# Mutating a minibinder against a CheW-like protein

The target is a CheW-like domain-containing protein from Lactobacillales.

Target sequence: MQMILFQMNQQHFLISADSVEEVIDTVKITDVPLAPRWIEGLINLRGTVLTVVNLSRLIGMDTAAENRNILIMKQNDERKGLLIEEVIEVIDIQEEDIQLNATEKFDYYSGIVKFKDQIANIITVNHLIFD

Starting binder sequence: HSKKSKKERIEEEIQEFIDSTVEDFSDLLKESPDPEGFIEALVEALDQYQDEKGVEDPEVRARHREELRRRLREKLQ

Predicted starting complex, target first:
Amino acid sequence: MQMILFQMNQQHFLISADSVEEVIDTVKITDVPLAPRWIEGLINLRGTVLTVVNLSRLIGMDTAAENRNILIMKQNDERKGLLIEEVIEVIDIQEEDIQLNATEKFDYYSGIVKFKDQIANIITVNHLIFD
Amino acid sequence: HSKKSKKERIEEEIQEFIDSTVEDFSDLLKESPDPEGFIEALVEALDQYQDEKGVEDPEVRARHREELRRRLREKLQ
């Protein structure tokens, strides 16, 4: 299965490529007064305004000094941006390489993958950002 | 439509931006704790789009921004 590998706070994460329409470099994000803290703001993507969610704030991680990429997340006909630190690459993950966590406390973690000398957390957030 | 000038194409693109923004954000605007602040955030997004498209005439830019404000405020009433 194809996944996007990205970095947050010195950790590696994987998100399903099926949930992502495209990856862009971060553009100017316009603040929305009194929005929830996990809403970073608004962007213009080729003539369409999208809401941008800050992933670090959504899942309670420390935010890096710079968030260099936005994943354009999709569900049905709706799109939202997901602000992340940096995309690394697109990789293929075999289902047998996924270690599932049967006692998962947080519904946005779906498992871990060990590849090379690294560990990456599989993250699923569409149910949090499109609700 | 045989041929459109660059200026006419840009005007159409700006109108499409305004139309989609009003459509996409009207419901969220009604639920906002600060609707006027939210309107100005959407107007800022339009201003950035005008920069991107090279709309330089201050009167044209102001007309588009006021149109967006007006249409969004109408949704609040």

All structures and effects on binding described here are computed predictions, not measurements.

## 1. P33G/G37N

Q: The binder's loop residue P33 rests on target L34, and its G37, in helix 2, grazes target P33. Does P33G/G37N strengthen the binder's hold?

A: No, predicted binding gets much weaker, so the starting design remains the baseline, the best design so far. No reliable bound structure emerges. A floppier loop or crowding at position 37 could be responsible, but the paired mutations cannot be separated.

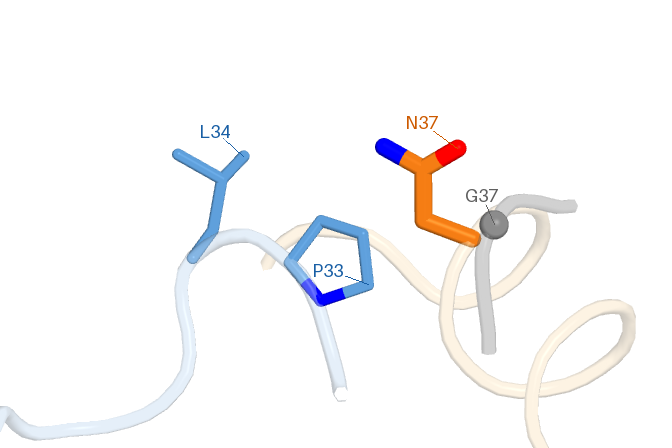
G37N beside target P33 and L34, with the old side chain gray, the new one orange and target residues blue. Only one of the repeated predictions is pictured each time, with dashes for its possible hydrogen bonds; the text goes by what most predictions agree on, which may be fewer bonds.

## 2. F38I/E52S

Q: In binder helix 2, F38 lies against target V32 and E52 hydrogen-bonds to target N44. Would F38I/E52S be a step backward?

A: Yes, modelled binding worsens sharply, and the baseline stays. The mutant's placement is uncertain. Isoleucine may fill less space than the ring, and serine may be too short to reach its partner.

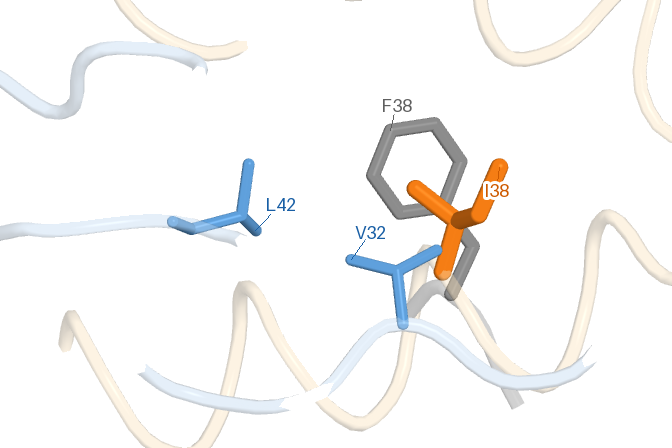
F38I with target V32 and L42.

## 3. F25Y/D34E

Q: Binder F25, in helix 1, contacts target L42 and V49, while the binder's loop residue D34 leans on target L34. Is F25Y/D34E beneficial, detrimental or neutral?

A: Detrimental, by prediction, so neither mutation is kept. Y25 retains the packing and adds hydrogen bonds to target T51 and the backbone of target V49 and T51. E34 only brushes target P33 and L34. The new bonds may not repay the cost of burying a hydroxyl, or the looser loop contact may outweigh them.

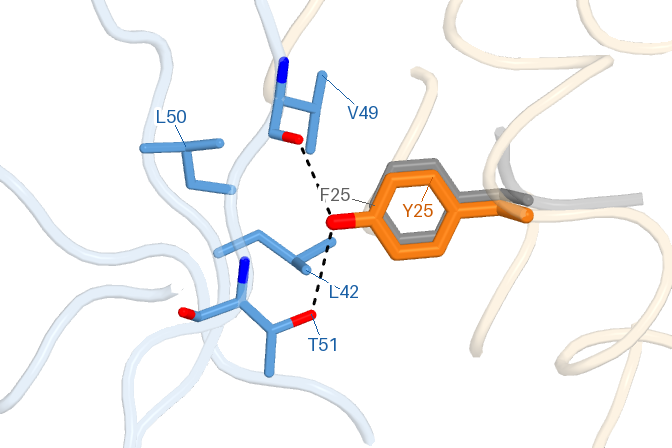
F25Y with target L42, V49, L50 and T51.

## 4. D34Y

Q: Binder D34 sets a charged side chain against target L34. Would you expect D34Y to loosen the binder's hold?

A: No, the computed hold tightens, and D34Y enters the baseline. Y34 covers both P33 and L34 of the target, although the binder's own P33 loses contact with that leucine. A broad aromatic ring probably suits this nonpolar loop better than an acid does.

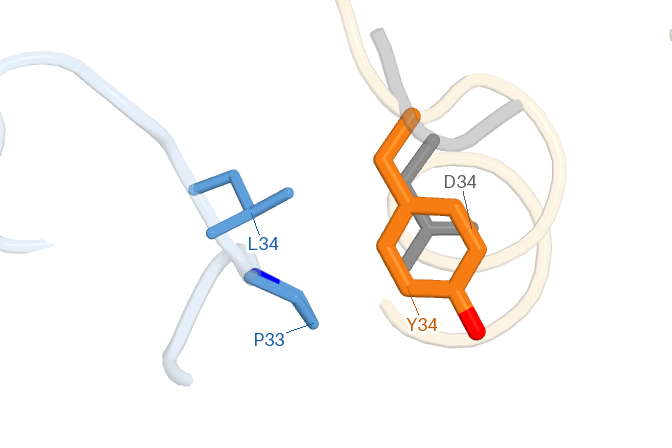
D34Y with target P33 and L34.

## 5. F17G

Q: Binder F17, in helix 1, lies across target N44, G47 and V49. Is it correct that F17G outperforms the baseline?

A: No, it is predicted to underperform badly and is dropped. G17 keeps only a faint contact with target G47. Elsewhere, binder Y49 gains contact with target R46, and binder E52 loses its hydrogen bond to target N44. Removing the ring likely leaves a gap, and glycine may also destabilize the helix.

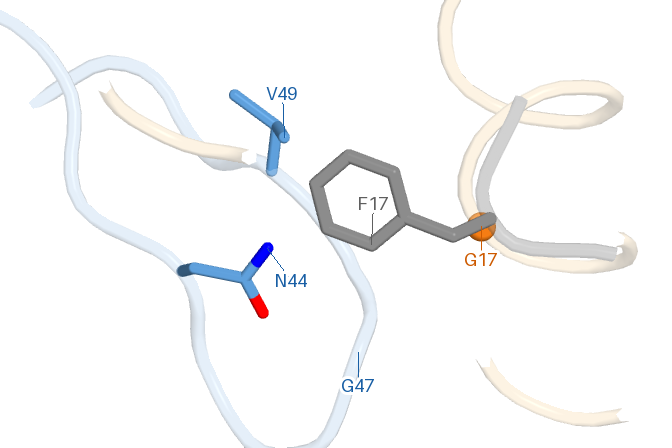
F17G with target N44, G47 and V49.

## 6. G37W

Q: Binder G37 makes only glancing contact with target P33. Is G37W a gain, a loss or neutral for binding?

A: A large predicted loss, so glycine stays. There is no dependable model of the complex. Together with the mutant containing G37N, this suggests little room for a side chain here.

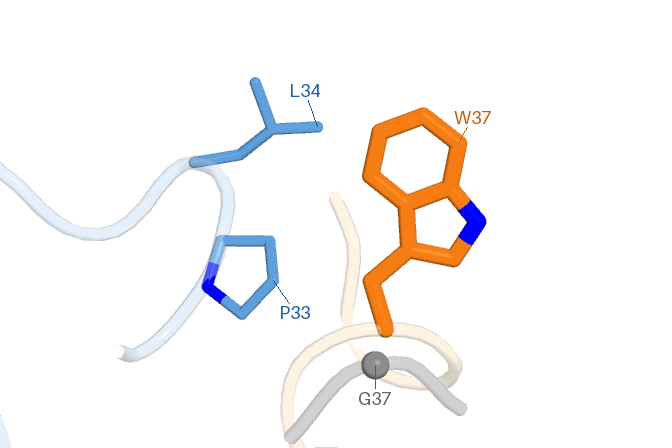
G37W with target P33 and L34.

## 7. K75Q

Q: Binder K75, in helix 3, has no lasting contact with the target. Does K75Q strengthen binding?

A: No, predicted binding stays roughly where it was, and the baseline is unchanged. Q75 finds no steady partner either, so this position probably lies too far from the interface for its charge to matter.

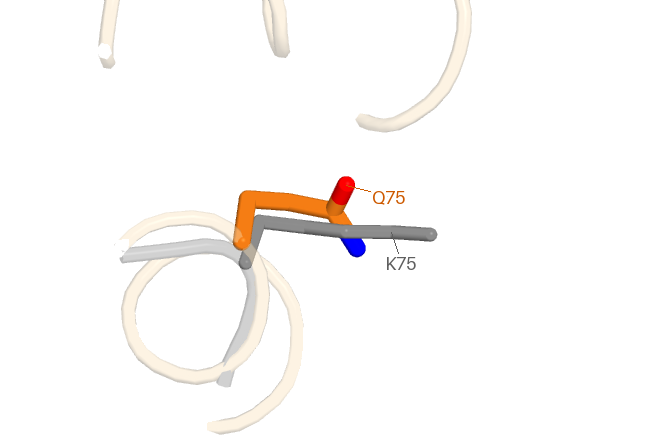
K75Q, with no target residue near enough to draw.

## 8. E52I

Q: Binder E52 offers a hydrogen bond to target N44. Would E52I set the binder back?

A: Yes, computed binding worsens greatly, and E52 is retained. The mutant cannot be placed with confidence. Isoleucine's side chain cannot hydrogen-bond, and, like the serine tried earlier, it is uncharged and shorter than glutamate. Reach or negative charge may matter here.

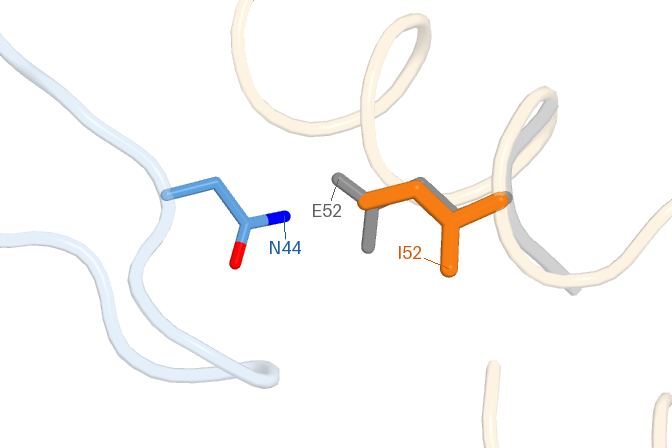
E52I with target N44.

## 9. S26P/Q48D

Q: Binder S26, in helix 1, has no regular target partner, while binder Q48, in helix 2, touches target K28 and hydrogen-bonds to target T30. Which label fits S26P/Q48D: beneficial, detrimental or neutral?

A: Beneficial in the prediction, and both mutations join the baseline. D48 trades the old contacts for a salt bridge with target K28, while P26 stays out of steady contact. Binder E52 loses its hydrogen bond to target N44, so that bond appears dispensable. Charge pairing is a plausible source of the gain, though proline could contribute by stiffening the backbone.

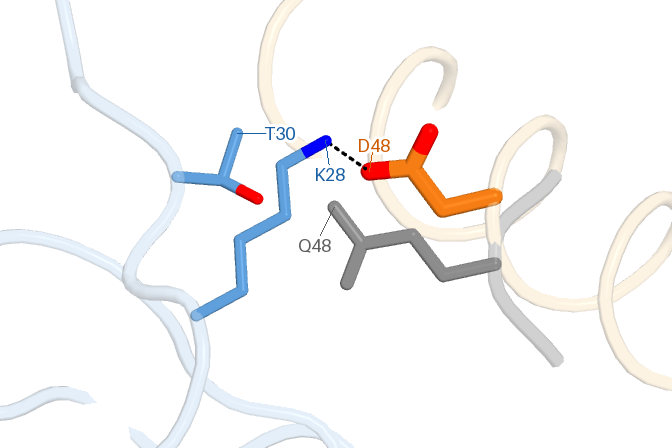
Q48D with target K28 and T30.

## 10. F17Y/L42Y

Q: Binder F17 now rests on target G47 and V49, and binder L42, in helix 2, meets the target's own L42. Would you expect F17Y/L42Y to loosen the hold?

A: Yes, the modelled hold loosens greatly, and both mutations are discarded. No trustworthy bound arrangement is found. Either tyrosine could push a hydroxyl into nonpolar surroundings, and the one replacing leucine may also be too bulky.

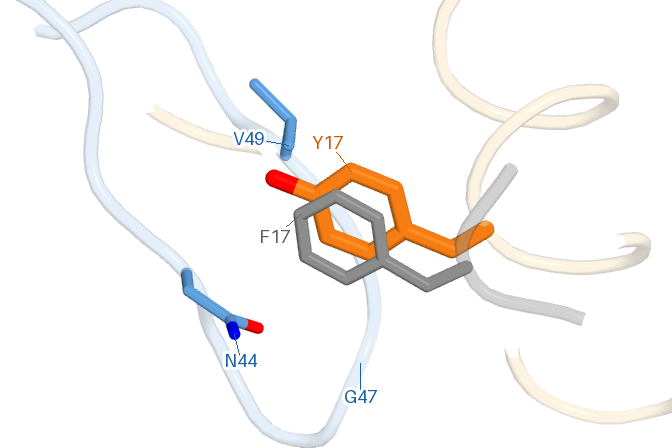
F17Y with target N44, G47 and V49.

## 11. F17V

Q: F17V swaps the binder ring that covers target G47 and V49 for a small, branched side chain. Is it fair to say this mutant outperforms the baseline?

A: No, its predicted binding falls far short, so F17 stays. V17 contacts target G47 but no longer reaches target V49. As with glycine, lost surface is the likely problem, and being hydrophobic does not seem to be enough.

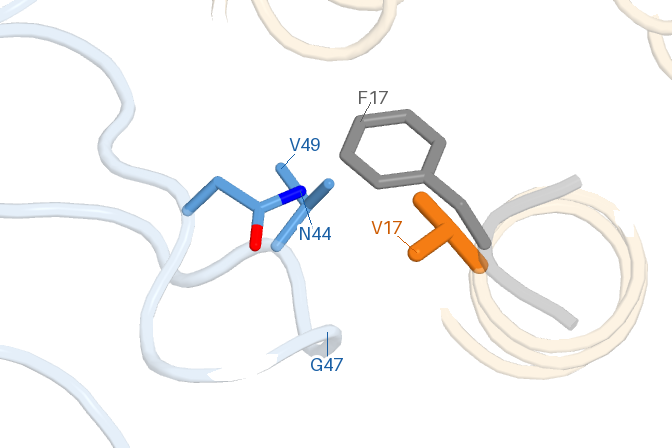
F17V with target N44, G47 and V49.

## 12. E23K/D48N

Q: Binder E23, in helix 1, makes no consistent target contact, whereas binder D48 pairs with target K28. Does E23K/D48N count as a gain, a loss or neutral?

A: A heavy computed loss, leaving the baseline as it is. K23 has no steady partner, and N48 merely skims target K28 and T30. Asparagine resembles aspartate in shape but lacks its charge, which points to the missing salt bridge. An effect of E23K cannot be excluded.

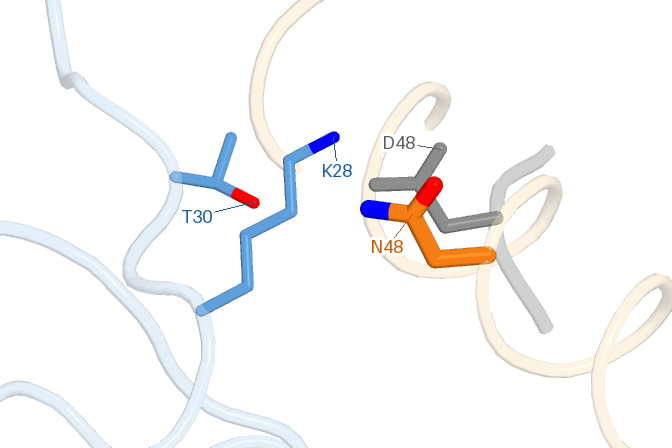
D48N with target K28 and T30.

## 13. E44K

Q: Binder E44, in helix 2, sits against target T30 in the baseline. Does E44K strengthen the binder's grip?

A: No, binding is predicted to be far weaker, so glutamate remains. K44 still contacts target T30 but brings a positive charge close to target K28. Repulsion between the lysines is the likely cause.

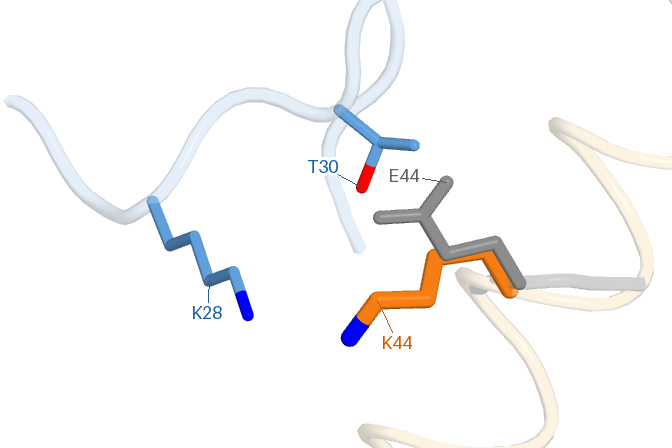
E44K with target K28 and T30.

## 14. L28E

Q: Binder L28, in helix 1, only just reaches target T51. Would L28E be a step backward?

A: Yes, a long one in predicted binding, and leucine is kept. The complex cannot be modelled reliably, and the slight original contact does not explain so large a drop. Leucine may support the binder's own fold, or glutamate may be poorly hydrated here.

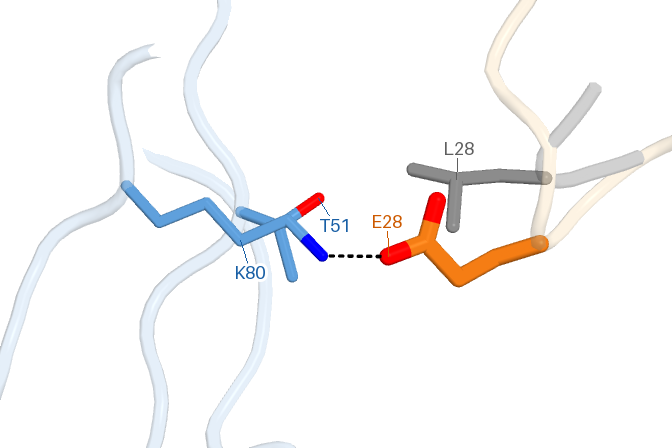
L28E with target T51 and K80.

## 15. A41F/Y49T

Q: Along binder helix 2, A41 nestles against target V32 and Y49 lies on target N44 and G47. Would you call A41F/Y49T beneficial, detrimental or neutral?

A: Strongly detrimental as modelled, so the baseline stands. No convincing binding position emerges. Phenylalanine may overfill alanine's space, while threonine may uncover the surface beneath tyrosine. Either change could account for the result.

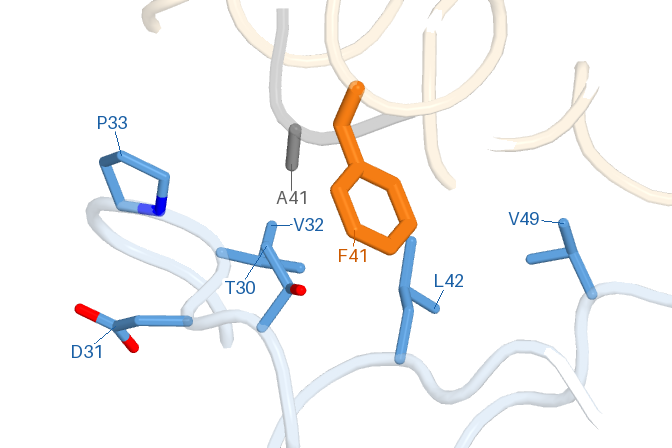
A41F with target T30, D31, V32, P33, L42 and V49.

## 16. A45V

Q: Binder A45, in helix 2, lightly touches target T30 and V49. Should A45V be expected to loosen the hold?

A: No, the predicted hold tightens, and A45V is carried forward. V45 fits against target T30, L42 and N44. Its modest extra bulk probably fills a space that alanine leaves open.

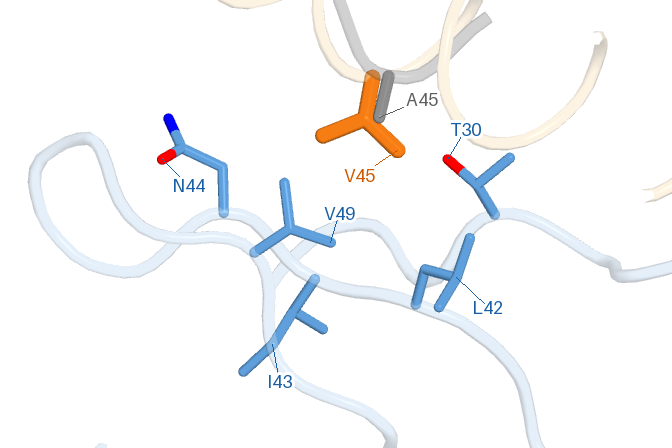
A45V with target T30, L42, I43, N44 and V49.

## The resulting design

The best design overall carries S26P/D34Y/A45V/Q48D. It is predicted to bind far better than the starting design, and its interface is modelled with confidence.

Final sequence: HSKKSKKERIEEEIQEFIDSTVEDFPDLLKESPYPEGFIEALVEVLDDYQDEKGVEDPEVRARHREELRRRLREKLQ

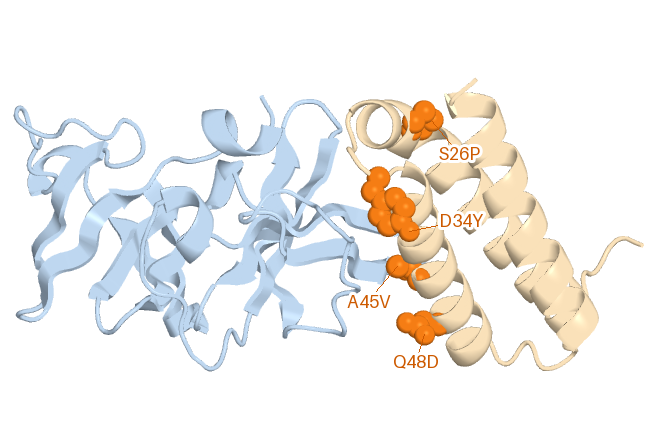
The whole final complex, with the target pale blue, the binder pale orange and side chains that differ from the start as orange spheres.

## What this target wants from a binder

The predictions favor close, largely nonpolar packing over the target's strands and neighboring loops. From binder helix 1, F17 covers target G47 and V49, and F25 covers target L42 and V49. In the binder's loop, aromatic Y34 suits target P33 and L34.

Binder helix 2 supplies the rest. Its F38, small A41 and L42 meet the patch formed by target V32 and L42. Its V45 fits against target T30, L42 and N44, and its Y49 lies on target N44 and G47. Acidic side chains are favored at binder positions 44 and 48, where both form salt bridges with target K28.

On the binder, the predictions argue against shrinking F17, adding bulk at G37, placing a positive charge near target K28, or making L28 acidic. Glutamate is also favored at binder position 52, even without a lasting hydrogen bond. Tyrosine at binder positions 17, 25 or 42, a large residue at 41, and smaller ones at 38 or 49 look unfavorable too, although that evidence comes only from paired mutations.